The target is a septum formation initiator from Streptomyces, possibly a single domain of the full protein. The binding site runs along one of its beta strands and spreads onto neighbouring strands.

Target sequence: MAGIQIGLIAYTAQQAGTAARSGARAASLQESAQDGCVNAISDWLSVGCSAAEGAEEVTVTATVDIPSIVPGWDFGTAQKTATMPLDH

The binder is a 126-residue nanobody that starts as: EVQLLESGGGLVQAGDSLRLSCAASGRTSSIPVMGWFRQAPGKEREFVAAILWPIGKPYYADSVKGRFTISRDNAKNTVYLQMNSLKPEDTAIYYCAAEGGNGYVNLDKAEDYTYWGQGTQVTVSS

Folding the sequences together gives this model.
Amino acid sequence: MAGIQIGLIAYTAQQAGTAARSGARAASLQESAQDGCVNAISDWLSVGCSAAEGAEEVTVTATVDIPSIVPGWDFGTAQKTATMPLDH
Amino acid sequence: EVQLLESGGGLVQAGDSLRLSCAASGRTSSIPVMGWFRQAPGKEREFVAAILWPIGKPYYADSVKGRFTISRDNAKNTVYLQMNSLKPEDTAIYYCAAEGGNGYVNLDKAEDYTYWGQGTQVTVSS
Repeated sequence: MAGIQIGLIAYTAQQAGTAARSGARAASLQESAQDGCVNAISDWLSVGCSAAEGAEEVTVTATVDIPSIVPGWDFGTAQKTATMPLDH
Repeated sequence: EVQLLESGGGLVQAGDSLRLSCAASGRTSSIPVMGWFRQAPGKEREFVAAILWPIGKPYYADSVKGRFTISRDNAKNTVYLQMNSLKPEDTAIYYCAAEGGNGYVNLDKAEDYTYWGQGTQVTVSS
């Protein structure tokens, strides 16, 4: 059980990274960052994405809930960021 | 959901320093951006500084760059604005703002921020 849960934490972190990169690409093209995040990862994971636009770049933060197979335990979220340049 | 409480405002003389604090409470674990805006009488609310919470990257308005420093304390869910070399034109109500976690925020546009504090007055006399 512990090995599976550790694997879920690592898998969720990898998925958050993929979501952030896909969301940042979408935001850099003036498309929906949230759609880019959701479409890039497994449907059963819950992801929220926020895009922050500066003068020359956009940074997307993806937050994915870590699934728990341990009753009564909460492992929180995995959070990753990705930055893409903007054309003016 | 998210409550923001500013503190640290006051009356100071030109050239003085002042540190503002903004404590966040509620659902703070997914806030991606926190920042400061200010509004002087008769003017529109103006961007001052923002920080990307997960990585600590700061952004500043040109008018305050080099004088103001934004920082964070993750343990206290608090953002600070250190204001050095204050000028009378810095006089304003300073508002803390935060983005809600599932949106798109242009860092210098007040309308893109979801949560706001009640503001703290900073007055800089000449």

Numbering is sequential along each chain and follows no antibody scheme. The binder's CDR3 pairs backbone to backbone with the target strand around A51 and E53, CDR1 meets target S50, and CDR2 reaches target E57, T59 and T81. All structures and binding changes here are computed by a model, not measured. Each candidate mutates the best design so far and is compared with it.

Q: Binder V105, in CDR3, makes backbone hydrogen bonds with target A51 and E53 and rests against A52. What does V105Y do?

A: Predicted binding is reduced, and the model cannot place the binder with confidence. Valine suits strand geometry, and a bulky ring may be hard to fit in this setting.

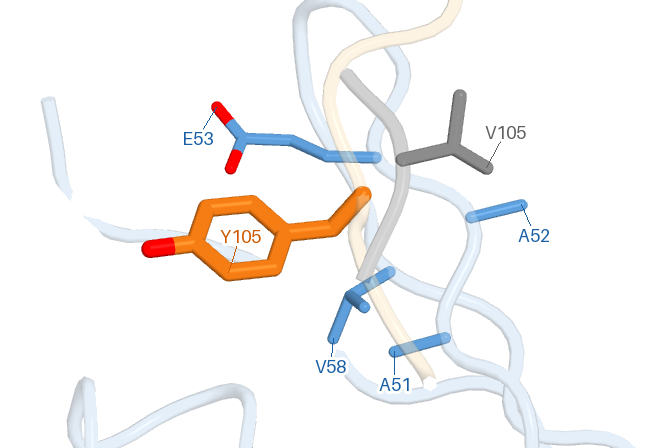
V105Y, laid onto the earlier design's pose near target A51, A52 and E53, with the old side chain gray, the new one orange and target residues blue. Dashes in these pictures mark polar contacts in a single prediction; the description keeps to bonds found in a majority of the models.

Q: Binder I55, in CDR2, lies against target T81, while CDR3's N106 grazes target E53. How does I55Q/N106D fare?

A: It comes out behind in the prediction, with no reliable pose. Aspartate may repel E53, or glutamine may make a poorer nonpolar contact with T81, but the two cannot be separated.

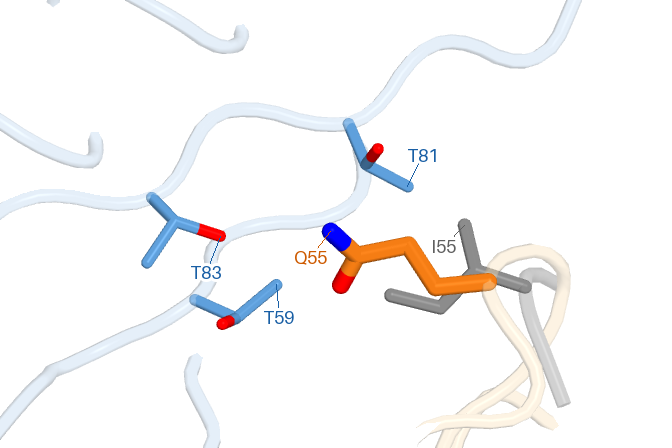
I55Q beside target T59, T81 and T83.

Q: In the binder, CDR1's S30 brushes target Q79 and CDR2's Y59 hydrogen-bonds to target E57. In CDR3, Y104 and L107 touch target A51 and A52 respectively, and both contact and hydrogen-bond to E53. What follows from S30Y/Y59I/Y104F/L107M?

A: The predicted effect is strongly negative, and the docking is uncertain. Removing both tyrosine hydroxyls may cost hydrogen bonds to the target's glutamates, though no single mutation can be blamed.

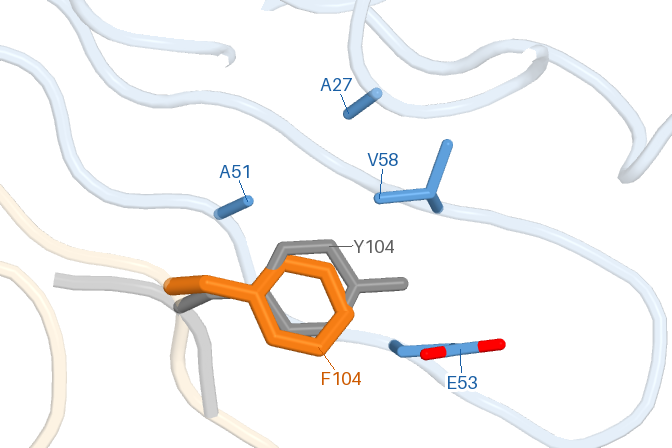
Y104F among target A27, A51, E53 and V58.

Q: Binder Y104 lies over target A51 and E53 and hydrogen-bonds to E53. What about Y104N alone?

A: This candidate underperforms in silico and has no dependable binding mode. In this background, the shorter asparagine probably cannot make up for the ring's contacts.

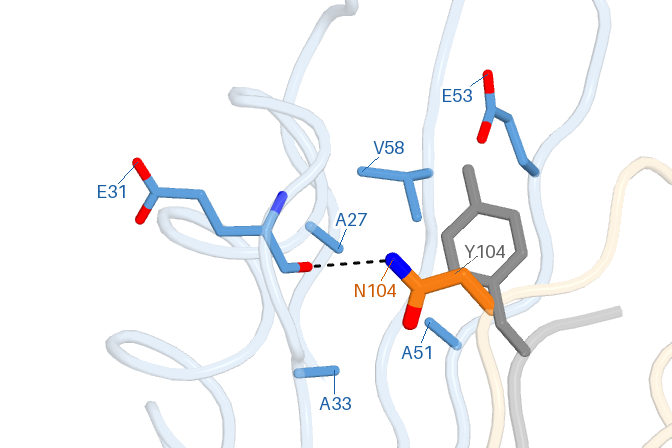
Y104N with target A27, E31, A33, A51 and E53.

Q: Binder N106 makes only glancing contact with target E53. What does N106I change?

A: Predicted binding is improved, and N106I is carried forward. Isoleucine settles against E53, plausibly covering the nonpolar stem of the glutamate better than asparagine does.

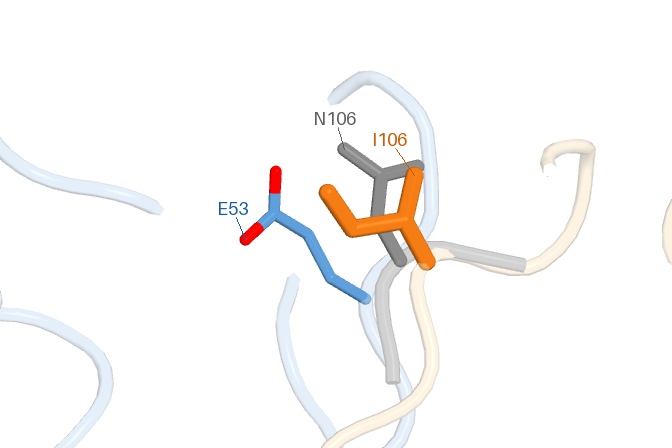
N106I next to target E53.

Q: Binder Y59 now touches target G54 as well as hydrogen-bonding to E57, and binder V105 still pairs with the target strand and meets A52. How does Y59N/V105L do?

A: It falls far behind in the prediction, and its placement is unresolved. Asparagine may be too short to reach E57, although leucine could also disturb the strand pairing.

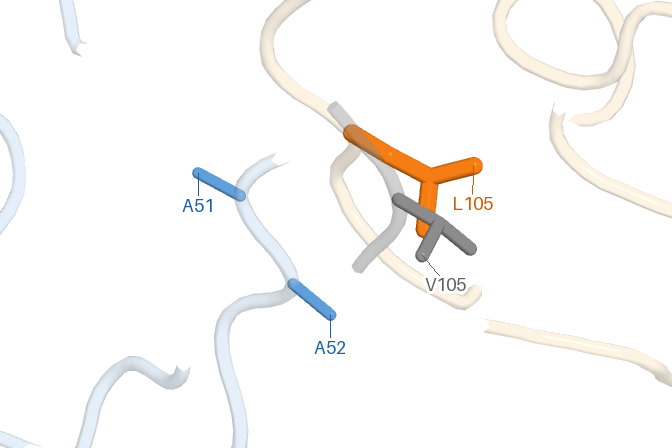
V105L beside target A51 and A52.

Q: Binder P54, in CDR2, sits against target T81, and binder I106 against target E53. What is the result of P54A/I106K?

A: The pair outperforms in silico and joins the best design so far. Binder A54 only skims target T61, Q79 and T81, K106 keeps the contact with E53, and binder E99 loses its hydrogen bond to target S50. A positive charge beside E53 may help, as may a more flexible CDR2, but neither is tested alone.

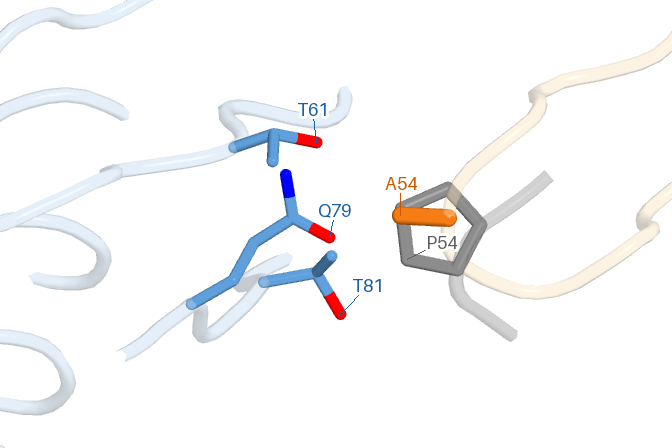
P54A near target T61, Q79 and T81.

Q: Binder P32, in CDR1, leans on target S50. What does P32T do?

A: The predicted effect is positive, so P32T stays. Threonine keeps the S50 contact. Elsewhere, binder L52 reaches target A52 while V105 leaves it, binder N102 presses against target C49, and binder G103 gains a backbone hydrogen bond with C49. Removing the rigid proline may let the loops settle further along the strand.

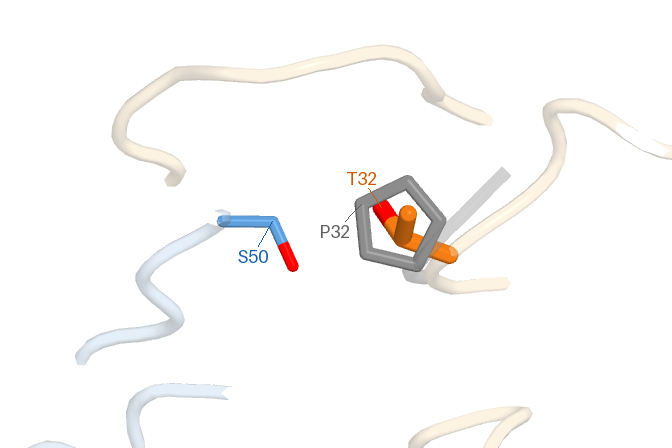
P32T beside target S50.

Q: In CDR3, binder G101 just brushes target S50, and G103 makes backbone hydrogen bonds with target C49 and A51. How does G101L/G103A fare?

A: Predicted binding is reduced. Leucine only grazes target G48, C49, S50 and T63, and A103 keeps the bond to A51 but not to C49. Binder T32 gains a hydrogen bond to S50, and N102 gains a backbone bond with C49 but stops nestling against G48 and C49. The loop may need glycine's flexibility at one or both positions.

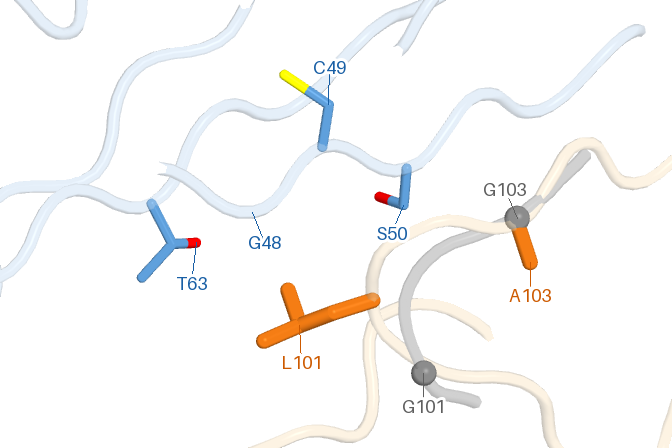
G101L and G103A near target G48, C49, S50 and T63.

Q: Binder V105 now holds target A51 and E53 through its backbone alone. What does V105Y do in this background?

A: It comes out behind in the prediction. Tyrosine keeps the backbone bonds and touches target A52, displacing or replacing binder L52 there, and both it and binder T32 hydrogen-bond to target S50. These contacts do not clearly explain the loss.

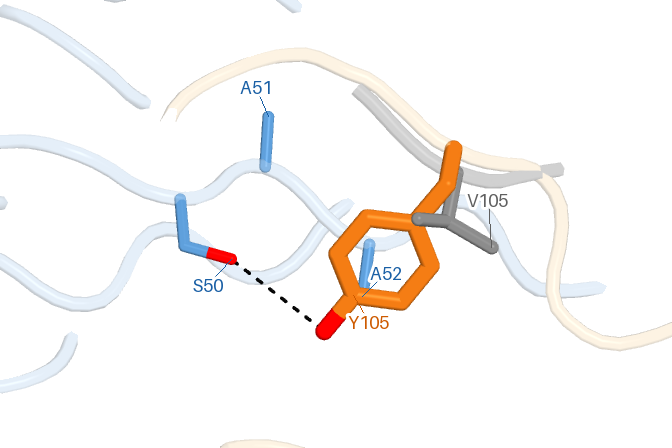
V105Y with target S50, A51 and A52.

Q: Binder A110, late in CDR3, has no lasting contact with the target. What about A110P?

A: Predicted binding is essentially unchanged, and the mutation is not kept. Proline also stays clear of the target, which probably explains the indifference.

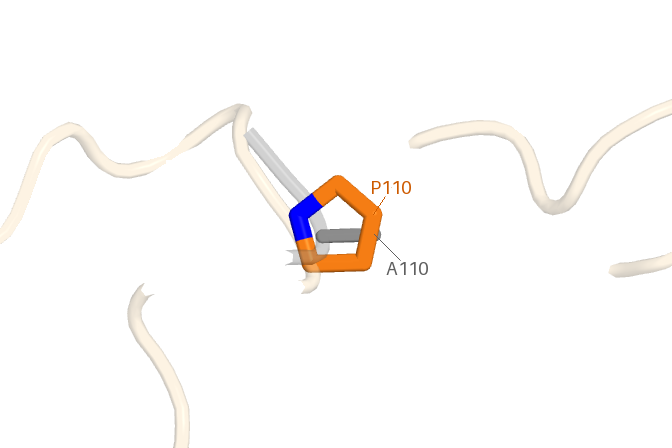
A110P, with no target residue close enough to draw.

Q: In CDR2, binder L52 touches target A52 and T59, while binder Y59 lies against target G54 and E57 and hydrogen-bonds to E57 and T59. What does L52Y/Y59H do?

A: It underperforms badly in silico, leaving no trustworthy pose. A ring at binder position 52 may crowd the sheet, and histidine lacks tyrosine's reach. Every candidate replacing binder Y59 has done much worse, though always alongside other mutations.

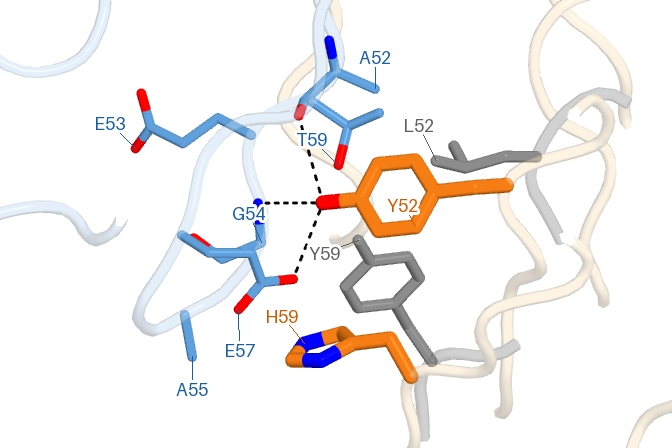
L52Y and Y59H near target A52, G54, E57 and T59.

Q: Binder Y104 still covers target A51 and E53, with a hydrogen bond to E53. How does Y104W compare?

A: The prediction is about level, so tyrosine stays. Tryptophan preserves those interactions and reaches target A27, while binder G103 loses its backbone bond with target C49. The gain and loss may cancel.

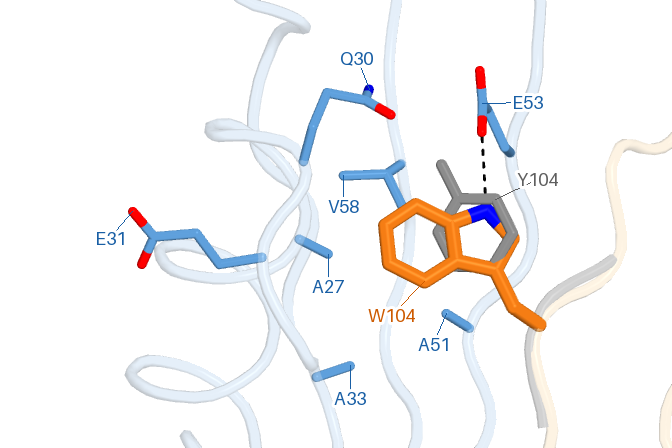
Y104W with target A27, A51 and E53.

Q: Binder L52 touches target A52 and T59, Y104 holds target A51 and E53, V105 pairs with their backbone, and CDR3's K109 stays off the target. What comes of L52I/Y104N/V105Y/K109R?

A: It comes out ahead in the prediction, and all four mutations are carried forward. Binder I52 and Y105 keep their predecessors' contacts, and R109 remains away from the target. Binder N104 now hydrogen-bonds to the backbone of target E31 and A33, while binder T32 bonds to target S50 and touches T61. Y104N and V105Y each lost alone in earlier backgrounds, so their value seems to depend on context, perhaps on each other.

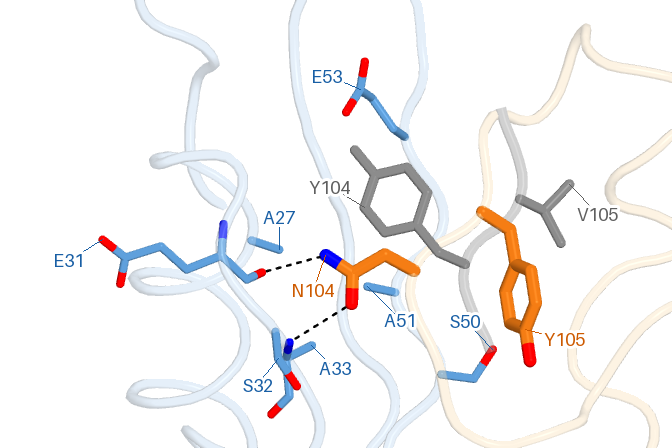
Y104N and V105Y near target E31, A33, S50, A51 and E53.

Q: Binder N104 hydrogen-bonds to the backbone of target E31 and A33. What happens with the reversal, N104Y?

A: Predicted binding is sharply reduced. Tyrosine regains its old contacts with target A51 and E53 but gives up E31 and A33. This isolates asparagine as important in the present background, probably because its small amide fits against that backbone.

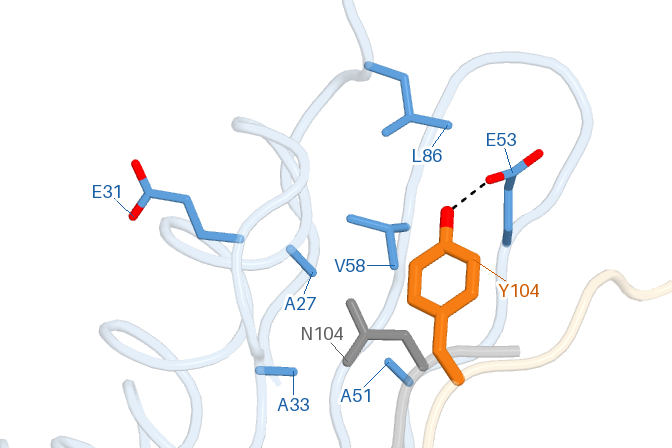
N104Y among target E31, A33, A51 and E53.

Q: Binder G103 pairs with the backbone of target C49 and A51. What does G103V do?

A: The predicted effect is heavily negative, and the model finds no convincing arrangement. A branched side chain probably obstructs the close approach of the backbones, consistent with the earlier loss involving G103A.

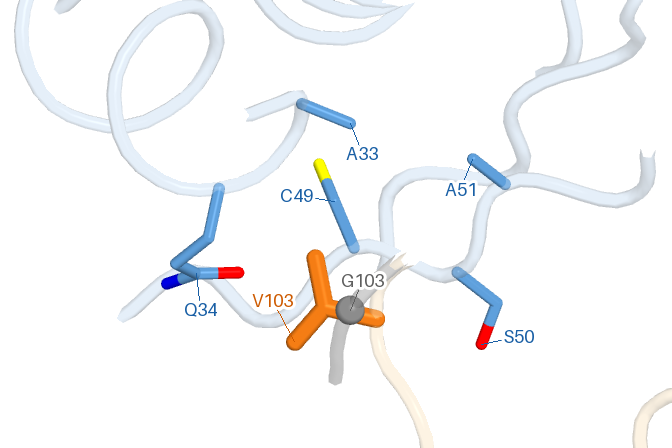
G103V near target A33, Q34, C49, S50 and A51.

Q: Binder Y105 makes backbone hydrogen bonds with target A51 and E53. How does Y105D fare?

A: It lands far behind in the prediction, with its pose in doubt. Aspartate favors strands less than valine or tyrosine, and its charge may be unwelcome on this acidic surface.

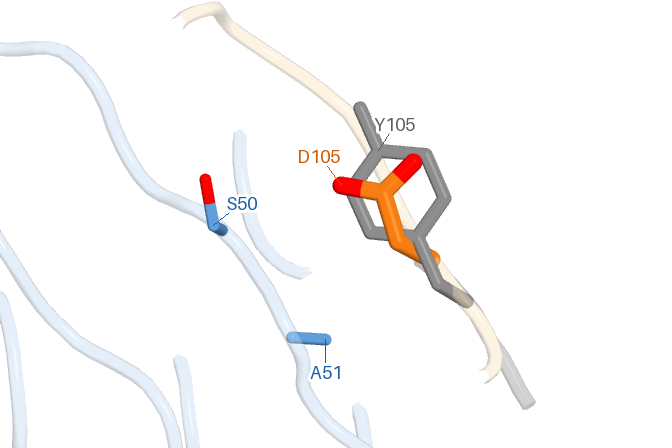
Y105D beside target S50 and A51.

Q: Binder E99, in CDR3, has made no persistent target contact since losing its bond to target S50. What does E99I do?

A: Predicted binding is improved, and E99I is kept. Isoleucine touches S50 only lightly, so contacts explain little. Removing an unpaired negative charge near an acidic target may be the benefit.

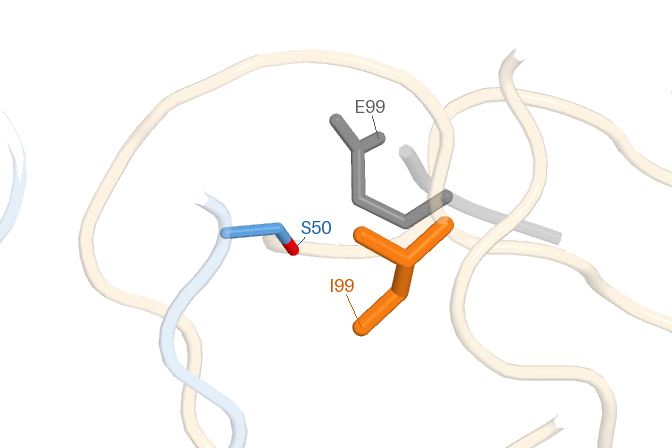
E99I near target S50.

That candidate is the best overall, carrying P32T/L52I/P54A/E99I/Y104N/V105Y/N106K/K109R. Its predicted binding is far better than the starting design's, and its interface is modelled with confidence.

Final sequence: EVQLLESGGGLVQAGDSLRLSCAASGRTSSITVMGWFRQAPGKEREFVAAIIWAIGKPYYADSVKGRFTISRDNAKNTVYLQMNSLKPEDTAIYYCAAIGGNGNYKLDRAEDYTYWGQGTQVTVSS

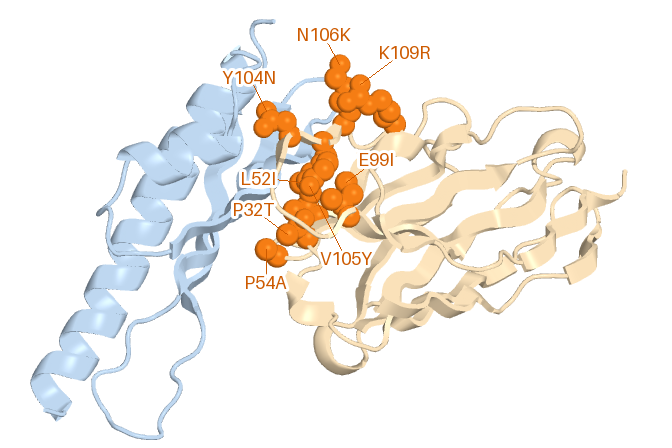
The final complex, with the target pale blue, the binder pale orange and side chains that differ from the start as orange spheres.

The predictions favor a binder whose CDR3 extends the target's sheet, with the backbone of binder G103, Y105 and L107 pairing along target C49, A51 and E53, and N102 bonding to C49. Position 103 does best as glycine. Positions 104 and 105 are best chosen together, since asparagine and tyrosine succeed in the final setting although neither helps alone earlier. At binder 106, a side chain that lies along target E53 is favored, and the final lysine also forms a salt bridge with it.

Around that core, the predictions favor threonine at binder 32 for target S50 and T61, aliphatic side chains at binder 52 and 55 for target A52, T59 and T81, and binder K57 and Y59 for a salt bridge and hydrogen bond with target E57. They argue against bulk at binder 103, an acidic residue at 99 or 105 and, less certainly, aspartate at 106 or any replacement of binder Y59.